# A minibinder on a Fur family regulator

The binder covers a largely helical surface of a Fur family transcriptional regulator from Rhodospirillales. A pair of prolines and an exposed tyrosine lie beside charged side chains, with strands along one edge. The structures and binding effects described here are inferred by computation, not observed in experiments.

Target: MARTRAHNPRPFKREKHDHRRCVTTALDRAAKVCAAKGARLTAIRRQVLELVWQSHRPAGAYDILAALGRKRDYVAPPTVYRALEFLRAQGLVHRIESLNAFVGCERPGEPHCGQFLICRACGRAAEMADGRIEAAVRRGLAEAGFALERPTVEALGLCPDCQPPAEAGNA

Starting binder, 68 residues: SRKEELYKSQPDLYEAFKNGDYEKMKKILKKFKVNKEDAEDLYLMFKYMYGMNEEELKKAKKLMKEVQ

The binder's helix 3 lies across target P78, Y81, R82 and E85, reaching the strand residues R95, N100 and F102, while its helix 1 meets target A76, P77 and P78. Each design mutates the parent sequence, meaning the best so far, and is compared with it.

## Helix 1 and the face of helix 3

The first design is E4→R, where the binder's glutamate only grazes target Y74. The predicted effect on affinity is beneficial, and R4 is carried forward. The arginine rests against Y74, probably because its long chain and flat cationic tip suit an aromatic ring.

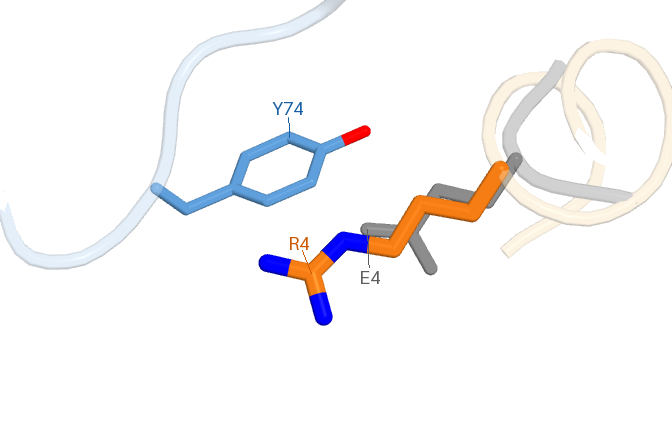
E4→R beside target Y74, with the old side chain gray, the new one orange and target residues blue. The close-ups each come from a single predicted structure, whose polar contacts are dashed; some don't hold up in repeat predictions, and the text doesn't count them.

Next, R4→M comes with L44→I, changing a helix 3 leucine that lies against target Y81, R82 and E85. The computed result is a large loss relative to the parent sequence. No reliable binding mode emerges, and the cost cannot be divided between the mutations.

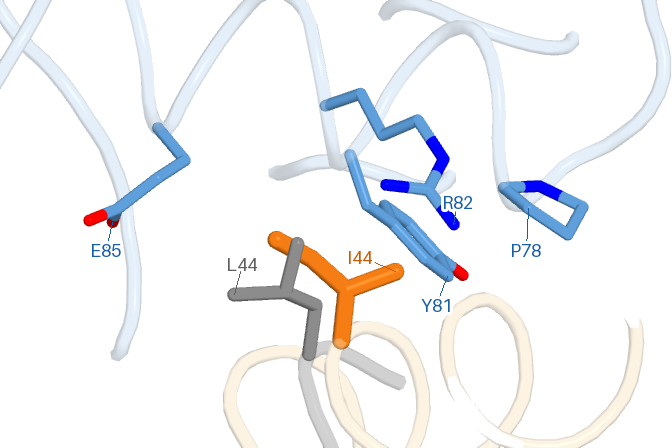
L44→I with target P78, Y81, R82 and E85.

Y7→F and Y48→F each remove a hydroxyl. Binder Y7 covers target A76, P77 and P78; Y48 contacts target L84, E85, R95 and F102, hydrogen-bonding to E85 and, through backbone, N100. Severe impairment is predicted. The binder's placement becomes uncertain; losing the bond to E85 may contribute, but neither mutation is isolated.

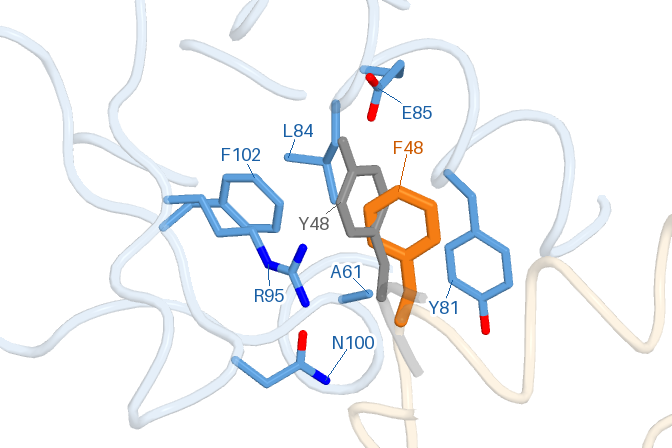
Y48→F among target Y81, L84, E85, R95, N100 and F102.

G51→D adds a side chain in the loop after helix 3, where glycine brushes target R95 and N100. With it in place, the binder is expected to bind much worse. The complex is too uncertain to read, but the turn may need glycine's backbone freedom or lack room for aspartate.

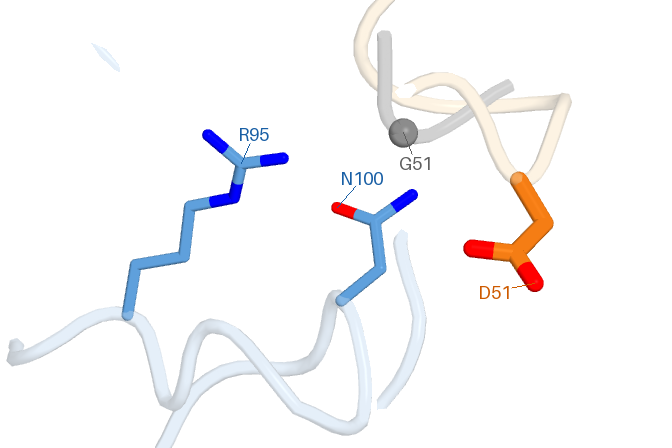
G51→D near target R95 and N100.

Y7→D replaces the ring over the target prolines, while K47→Q neutralizes a lysine that sits near target R88 and makes a backbone hydrogen bond to R95. The modelled effect on affinity is detrimental. D7 hydrogen-bonds to target Y74 and still touches the prolines, but loses A76; Q47 keeps the backbone bond, and binder M49 reaches target A61. A small carboxylate may cover prolines less well than a ring does.

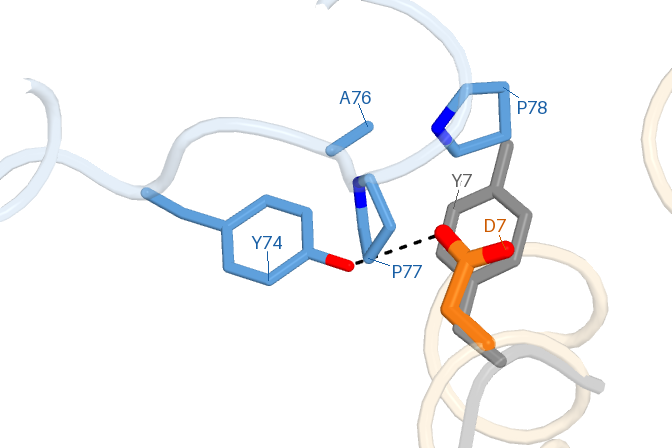
Y7→D with target Y74, A76, P77 and P78.

The same positions now take Y7→F, keeping a ring over the prolines, and K47→E, reversing the charge near target R88. Predicted binding falls far below that of the parent sequence. No dependable arrangement is found. Glutamate might complement R88, but target E85 is also nearby and could repel it.

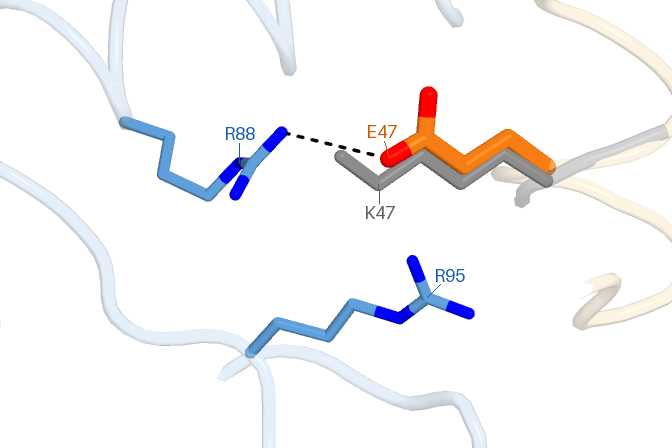
K47→E near target R88 and R95.

K47→E is then paired with Y48→A, removing the ring that contacts target L84, E85, R95 and F102. The prediction is a major impairment. The binder has no well-defined seat, plausibly because alanine leaves so much surface uncovered, although the charge reversal may share the cost.

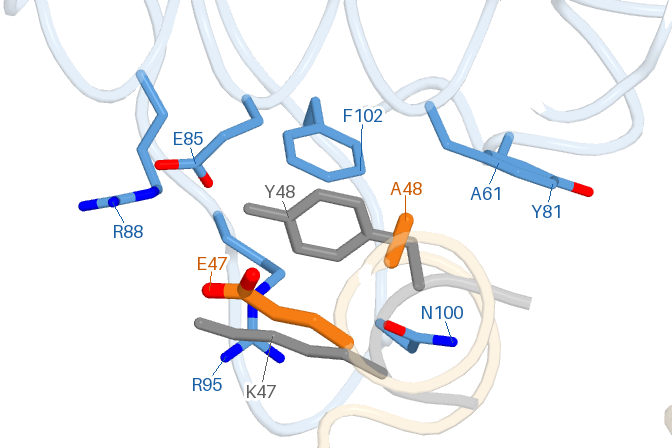
Y48→A and K47→E with target Y81, E85, R88, R95, N100 and F102.

L44→I returns with M49→Q. The leucine touches target Y81, R82 and E85, and the loop methionine touches target Y62 and Y81. This binder is predicted to bind better, and both mutations are kept. I44 adds target P78, while Q49 retains both tyrosines and hydrogen-bonds to Y81. Binder M45 gains the target prolines, K47 trades its R95 bond for a salt bridge to E85, and Y48 leaves R95. The helix seems to reseat. Isoleucine is tolerated here, which casts suspicion on R4→M in the earlier pairing.

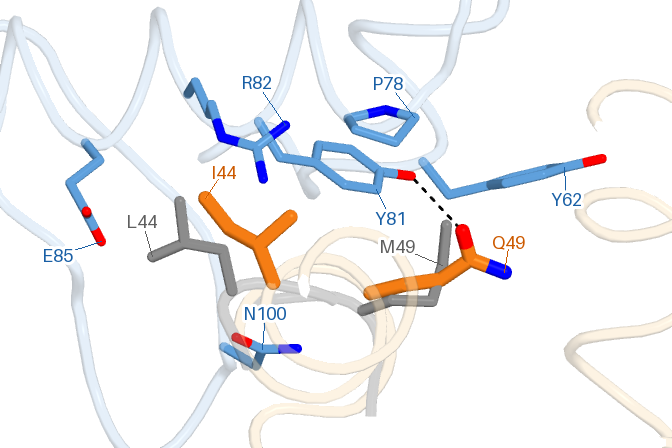
L44→I and M49→Q with target Y62, P78, Y81, R82 and E85.

## Behind the contact face

K8→A and L13→I alter helix 1 residues that make no lasting contact with the target. The expected effect on affinity is beneficial, and both join the parent sequence. Neither new side chain engages the target, so contacts do not explain the gain; an effect on the binder's own fold is possible.

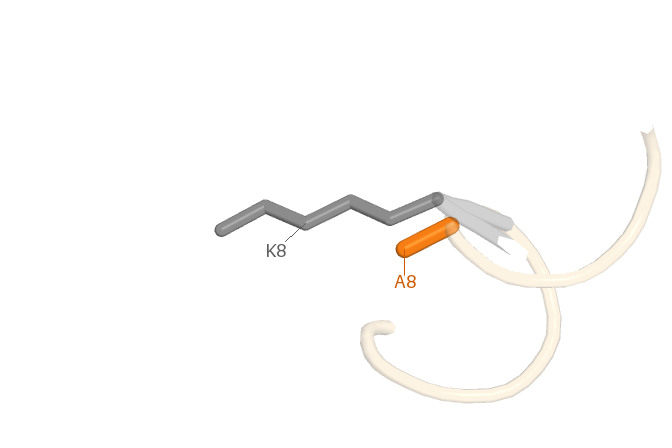
K8→A, with no target residue close enough to draw.

M64→I changes a helix 4 residue that also stands clear of the target. Computed binding is about level with the parent sequence, which keeps M64. Isoleucine stays off the interface too, consistent with the lack of effect.

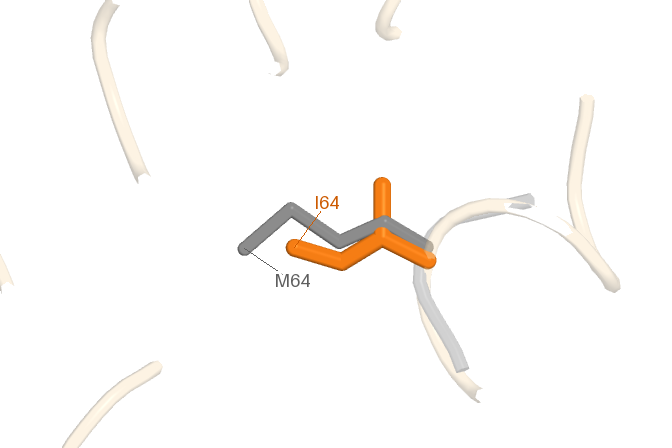
M64→I, with no target residue within drawing range.

## Around target Y81 and R82

E40→Y replaces a glutamate that skims target R82. It comes with Y48→F, at a tyrosine now contacting target Y81, L84, E85, R88 and F102 and hydrogen-bonding to E85, R88 and N100. A large impairment is predicted. Y40 leans on R82, while F48 keeps most of the packing but loses R88 and the hydrogen bonds. Either the missing hydroxyl or the lost negative charge near R82 could matter.

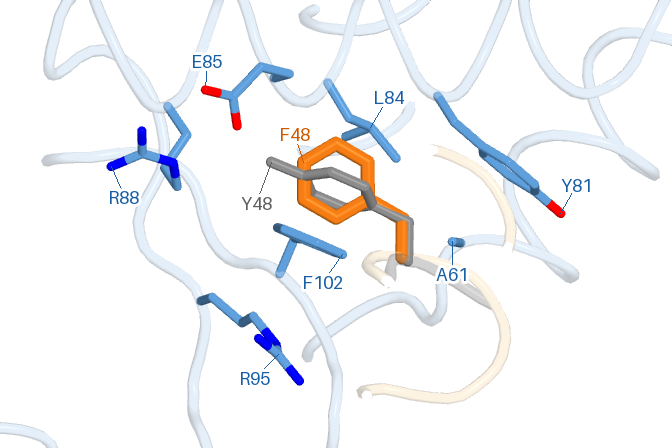
Y48→F with target Y81, L84, E85, R88, R95 and F102.

E40→R changes that same glutamate, alongside M45→Q at a methionine covering target P77, P78 and Y81. With these in place, the binder is expected to bind far worse. Its position is unresolved, but a positive charge near R82 and a polar amide on a nonpolar patch are both plausible liabilities.

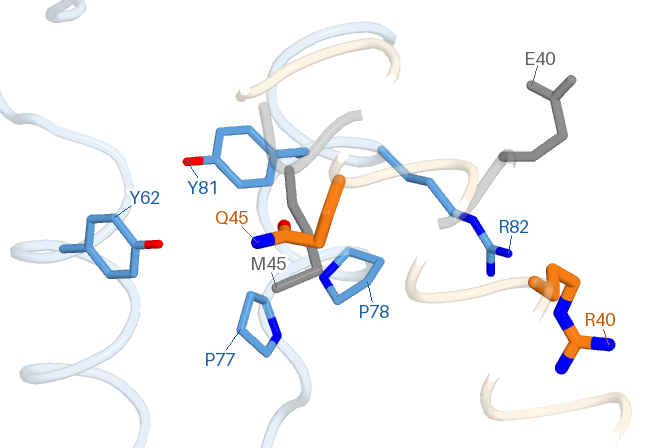
M45→Q and E40→R with target Y62, P77, P78, Y81 and R82.

D41→W and M45→Y put aromatics in place of that methionine and an aspartate that touches target P78 and forms a salt bridge with R82. The predicted effect on affinity is strongly detrimental. No convincing complex forms in the model. Tryptophan cannot supply the salt bridge, and the rings may crowd the prolines.

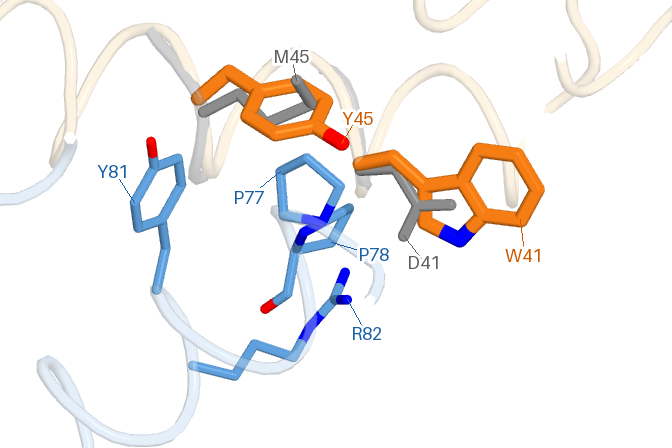
D41→W and M45→Y laid onto the earlier design's pose, with target P77, P78, Y81 and R82.

R4→H shortens the residue against target Y74, and Y48→M replaces the tyrosine bonded to target E85, R88 and N100. The computed result is rough parity, and the parent sequence stays. H4 only grazes Y74. M48 loses the hydrogen bonds but keeps target Y81, L84, E85 and F102. Those bonds therefore seem dispensable in this combination, perhaps because flexible methionine fits the site well, and their loss alone is a doubtful explanation for the phenylalanine designs.

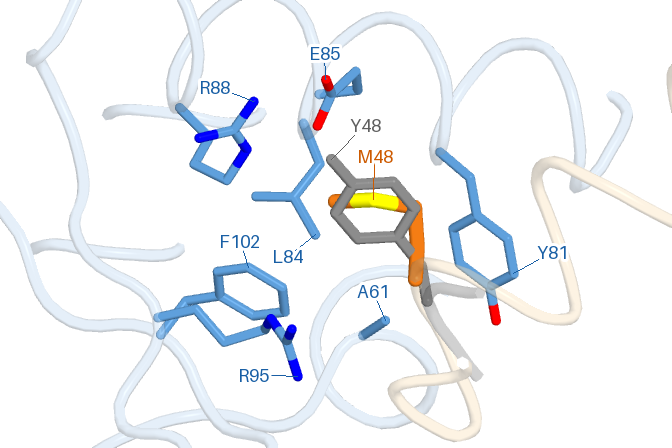
Y48→M with target Y81, L84, E85, R88, R95 and F102.

## The strand edge

Y50→K changes a loop tyrosine that scarcely reaches target N100, and E55→A a helix 4 residue with no steady target contact. The prediction is an improvement, and both are carried forward. K50 lies along target S98 and N100 and hydrogen-bonds to the S98 backbone, while A55 remains off the interface. Binder Y48 gains a backbone bond to target R95 but leaves L84, Q49 loses its bond to Y81, and K47 moves away from R88. Lysine's reach is an appealing explanation, though A55 may contribute.

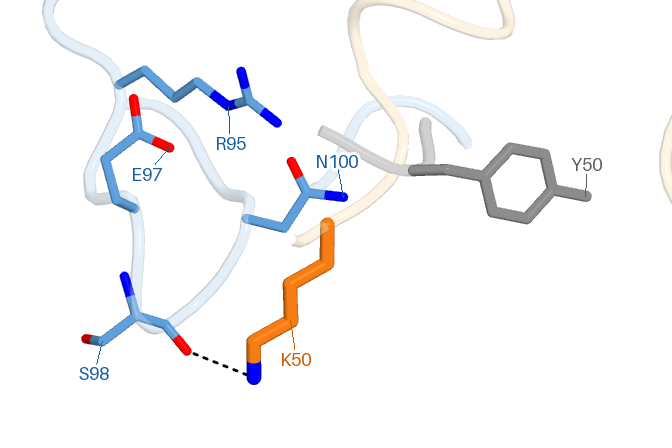
Y50→K, with the old binder laid onto the new pose, beside target R95, E97, S98 and N100.

Y48→E is tried alone, replacing the ring that contacts target Y81, E85, R88, R95 and F102. The binder is predicted to bind much worse. E48 forms a salt bridge with R88 and keeps Y81 and the R95 backbone bond, but loses F102 and sits near the like-charged E85. The ion pair apparently cannot repay the lost packing and added repulsion.

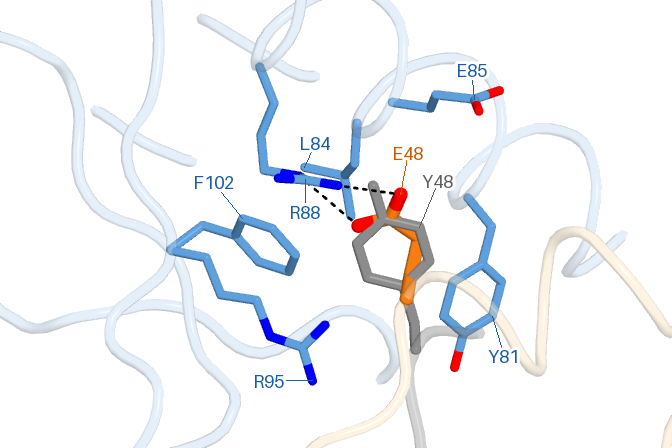
Y48→E with target Y81, L84, E85, R88, R95 and F102.

## Helix 1 and the periphery

P11→D in helix 1 and K62→E in helix 4 change binder residues that do not engage the target. Essentially no effect on affinity is expected, and neither is kept. Both acids stay clear of the target, probably too distant for their charge to matter.

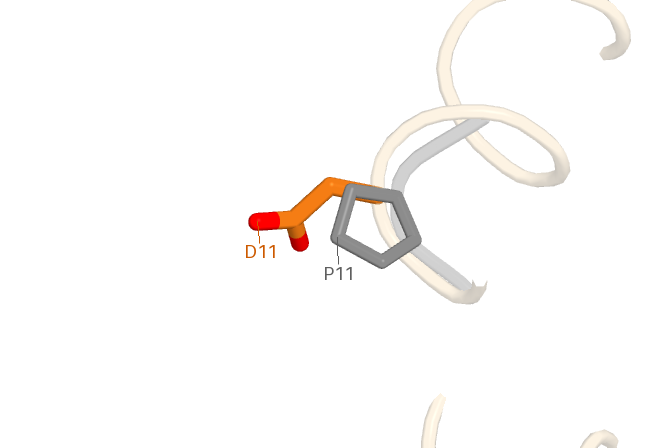
P11→D, with no target residue near enough to show.

R4→Y substitutes a ring for the arginine resting on target Y74. Modelled binding shows a loss relative to the parent sequence. Y4 still lies against Y74, so contacts alone do not explain it; arginine's charge or flexibility may suit the spot better.

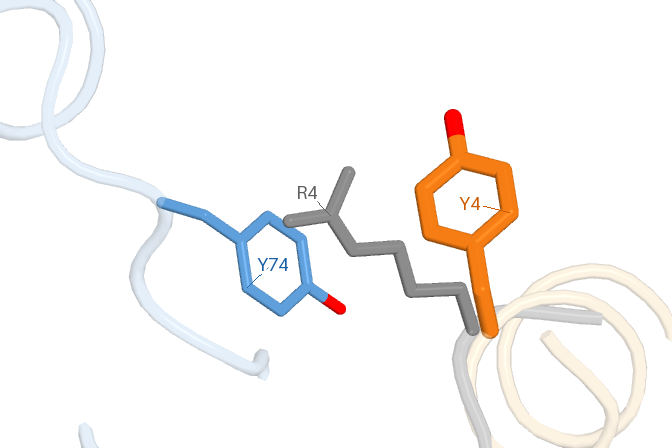
R4→Y beside target Y74.

E5→K reverses a helix 1 charge that has no persistent target partner. The prediction is a wash, and E5 stays. Lysine finds no partner either, suggesting that the benefit of charge reversal at position 4 is local.

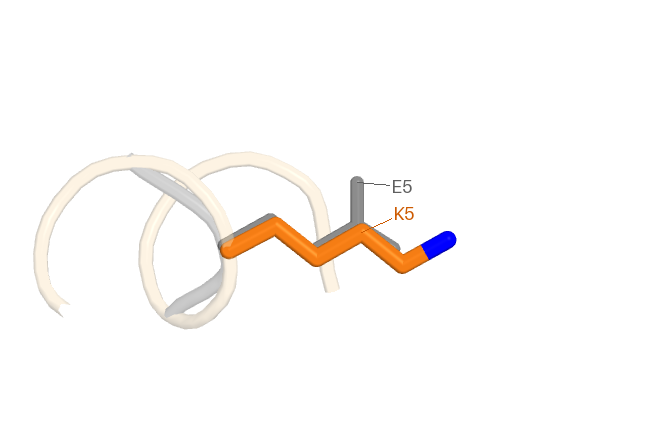
E5→K, with no target residue close enough to draw.

## The resulting interface

The best design carries E4→R, K8→A, L13→I, L44→I, M49→Q, Y50→K and E55→A. It is predicted to bind far better than the starting binder, with a confidently modelled interface.

Final binder: SRKRELYASQPDIYEAFKNGDYEKMKKILKKFKVNKEDAEDLYIMFKYQKGMNEAELKKAKKLMKEVQ

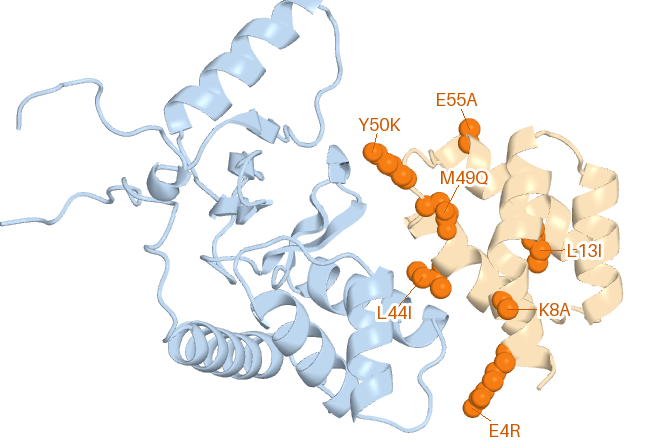
The final complex, with the target pale blue, the binder pale orange and side chains that differ from the start as orange spheres.

The predictions favor nonpolar cover for the target's prolines and Y81, supplied by binder Y7, I44 and M45. Around this, they favor complementary charges: binder D41 against target R82, and K47 against target E85. Position 48 needs a large, mostly nonpolar side chain reaching target Y81 and F102; tyrosine adds hydrogen bonds, while methionine is tolerated alongside H4. At the edges, the favored residues are arginine at 4 against target Y74 and lysine at 50 against target S98 and N100.

The clearest mutations to avoid, each tested alone, are an acid at 48, aspartate for G51 and tyrosine at 4. The predictions also disfavor designs with phenylalanine or aspartate at 7, phenylalanine or alanine at 48, glutamate at 47, or the tested replacements of E40, D41 and M45, although that evidence comes only from paired mutations.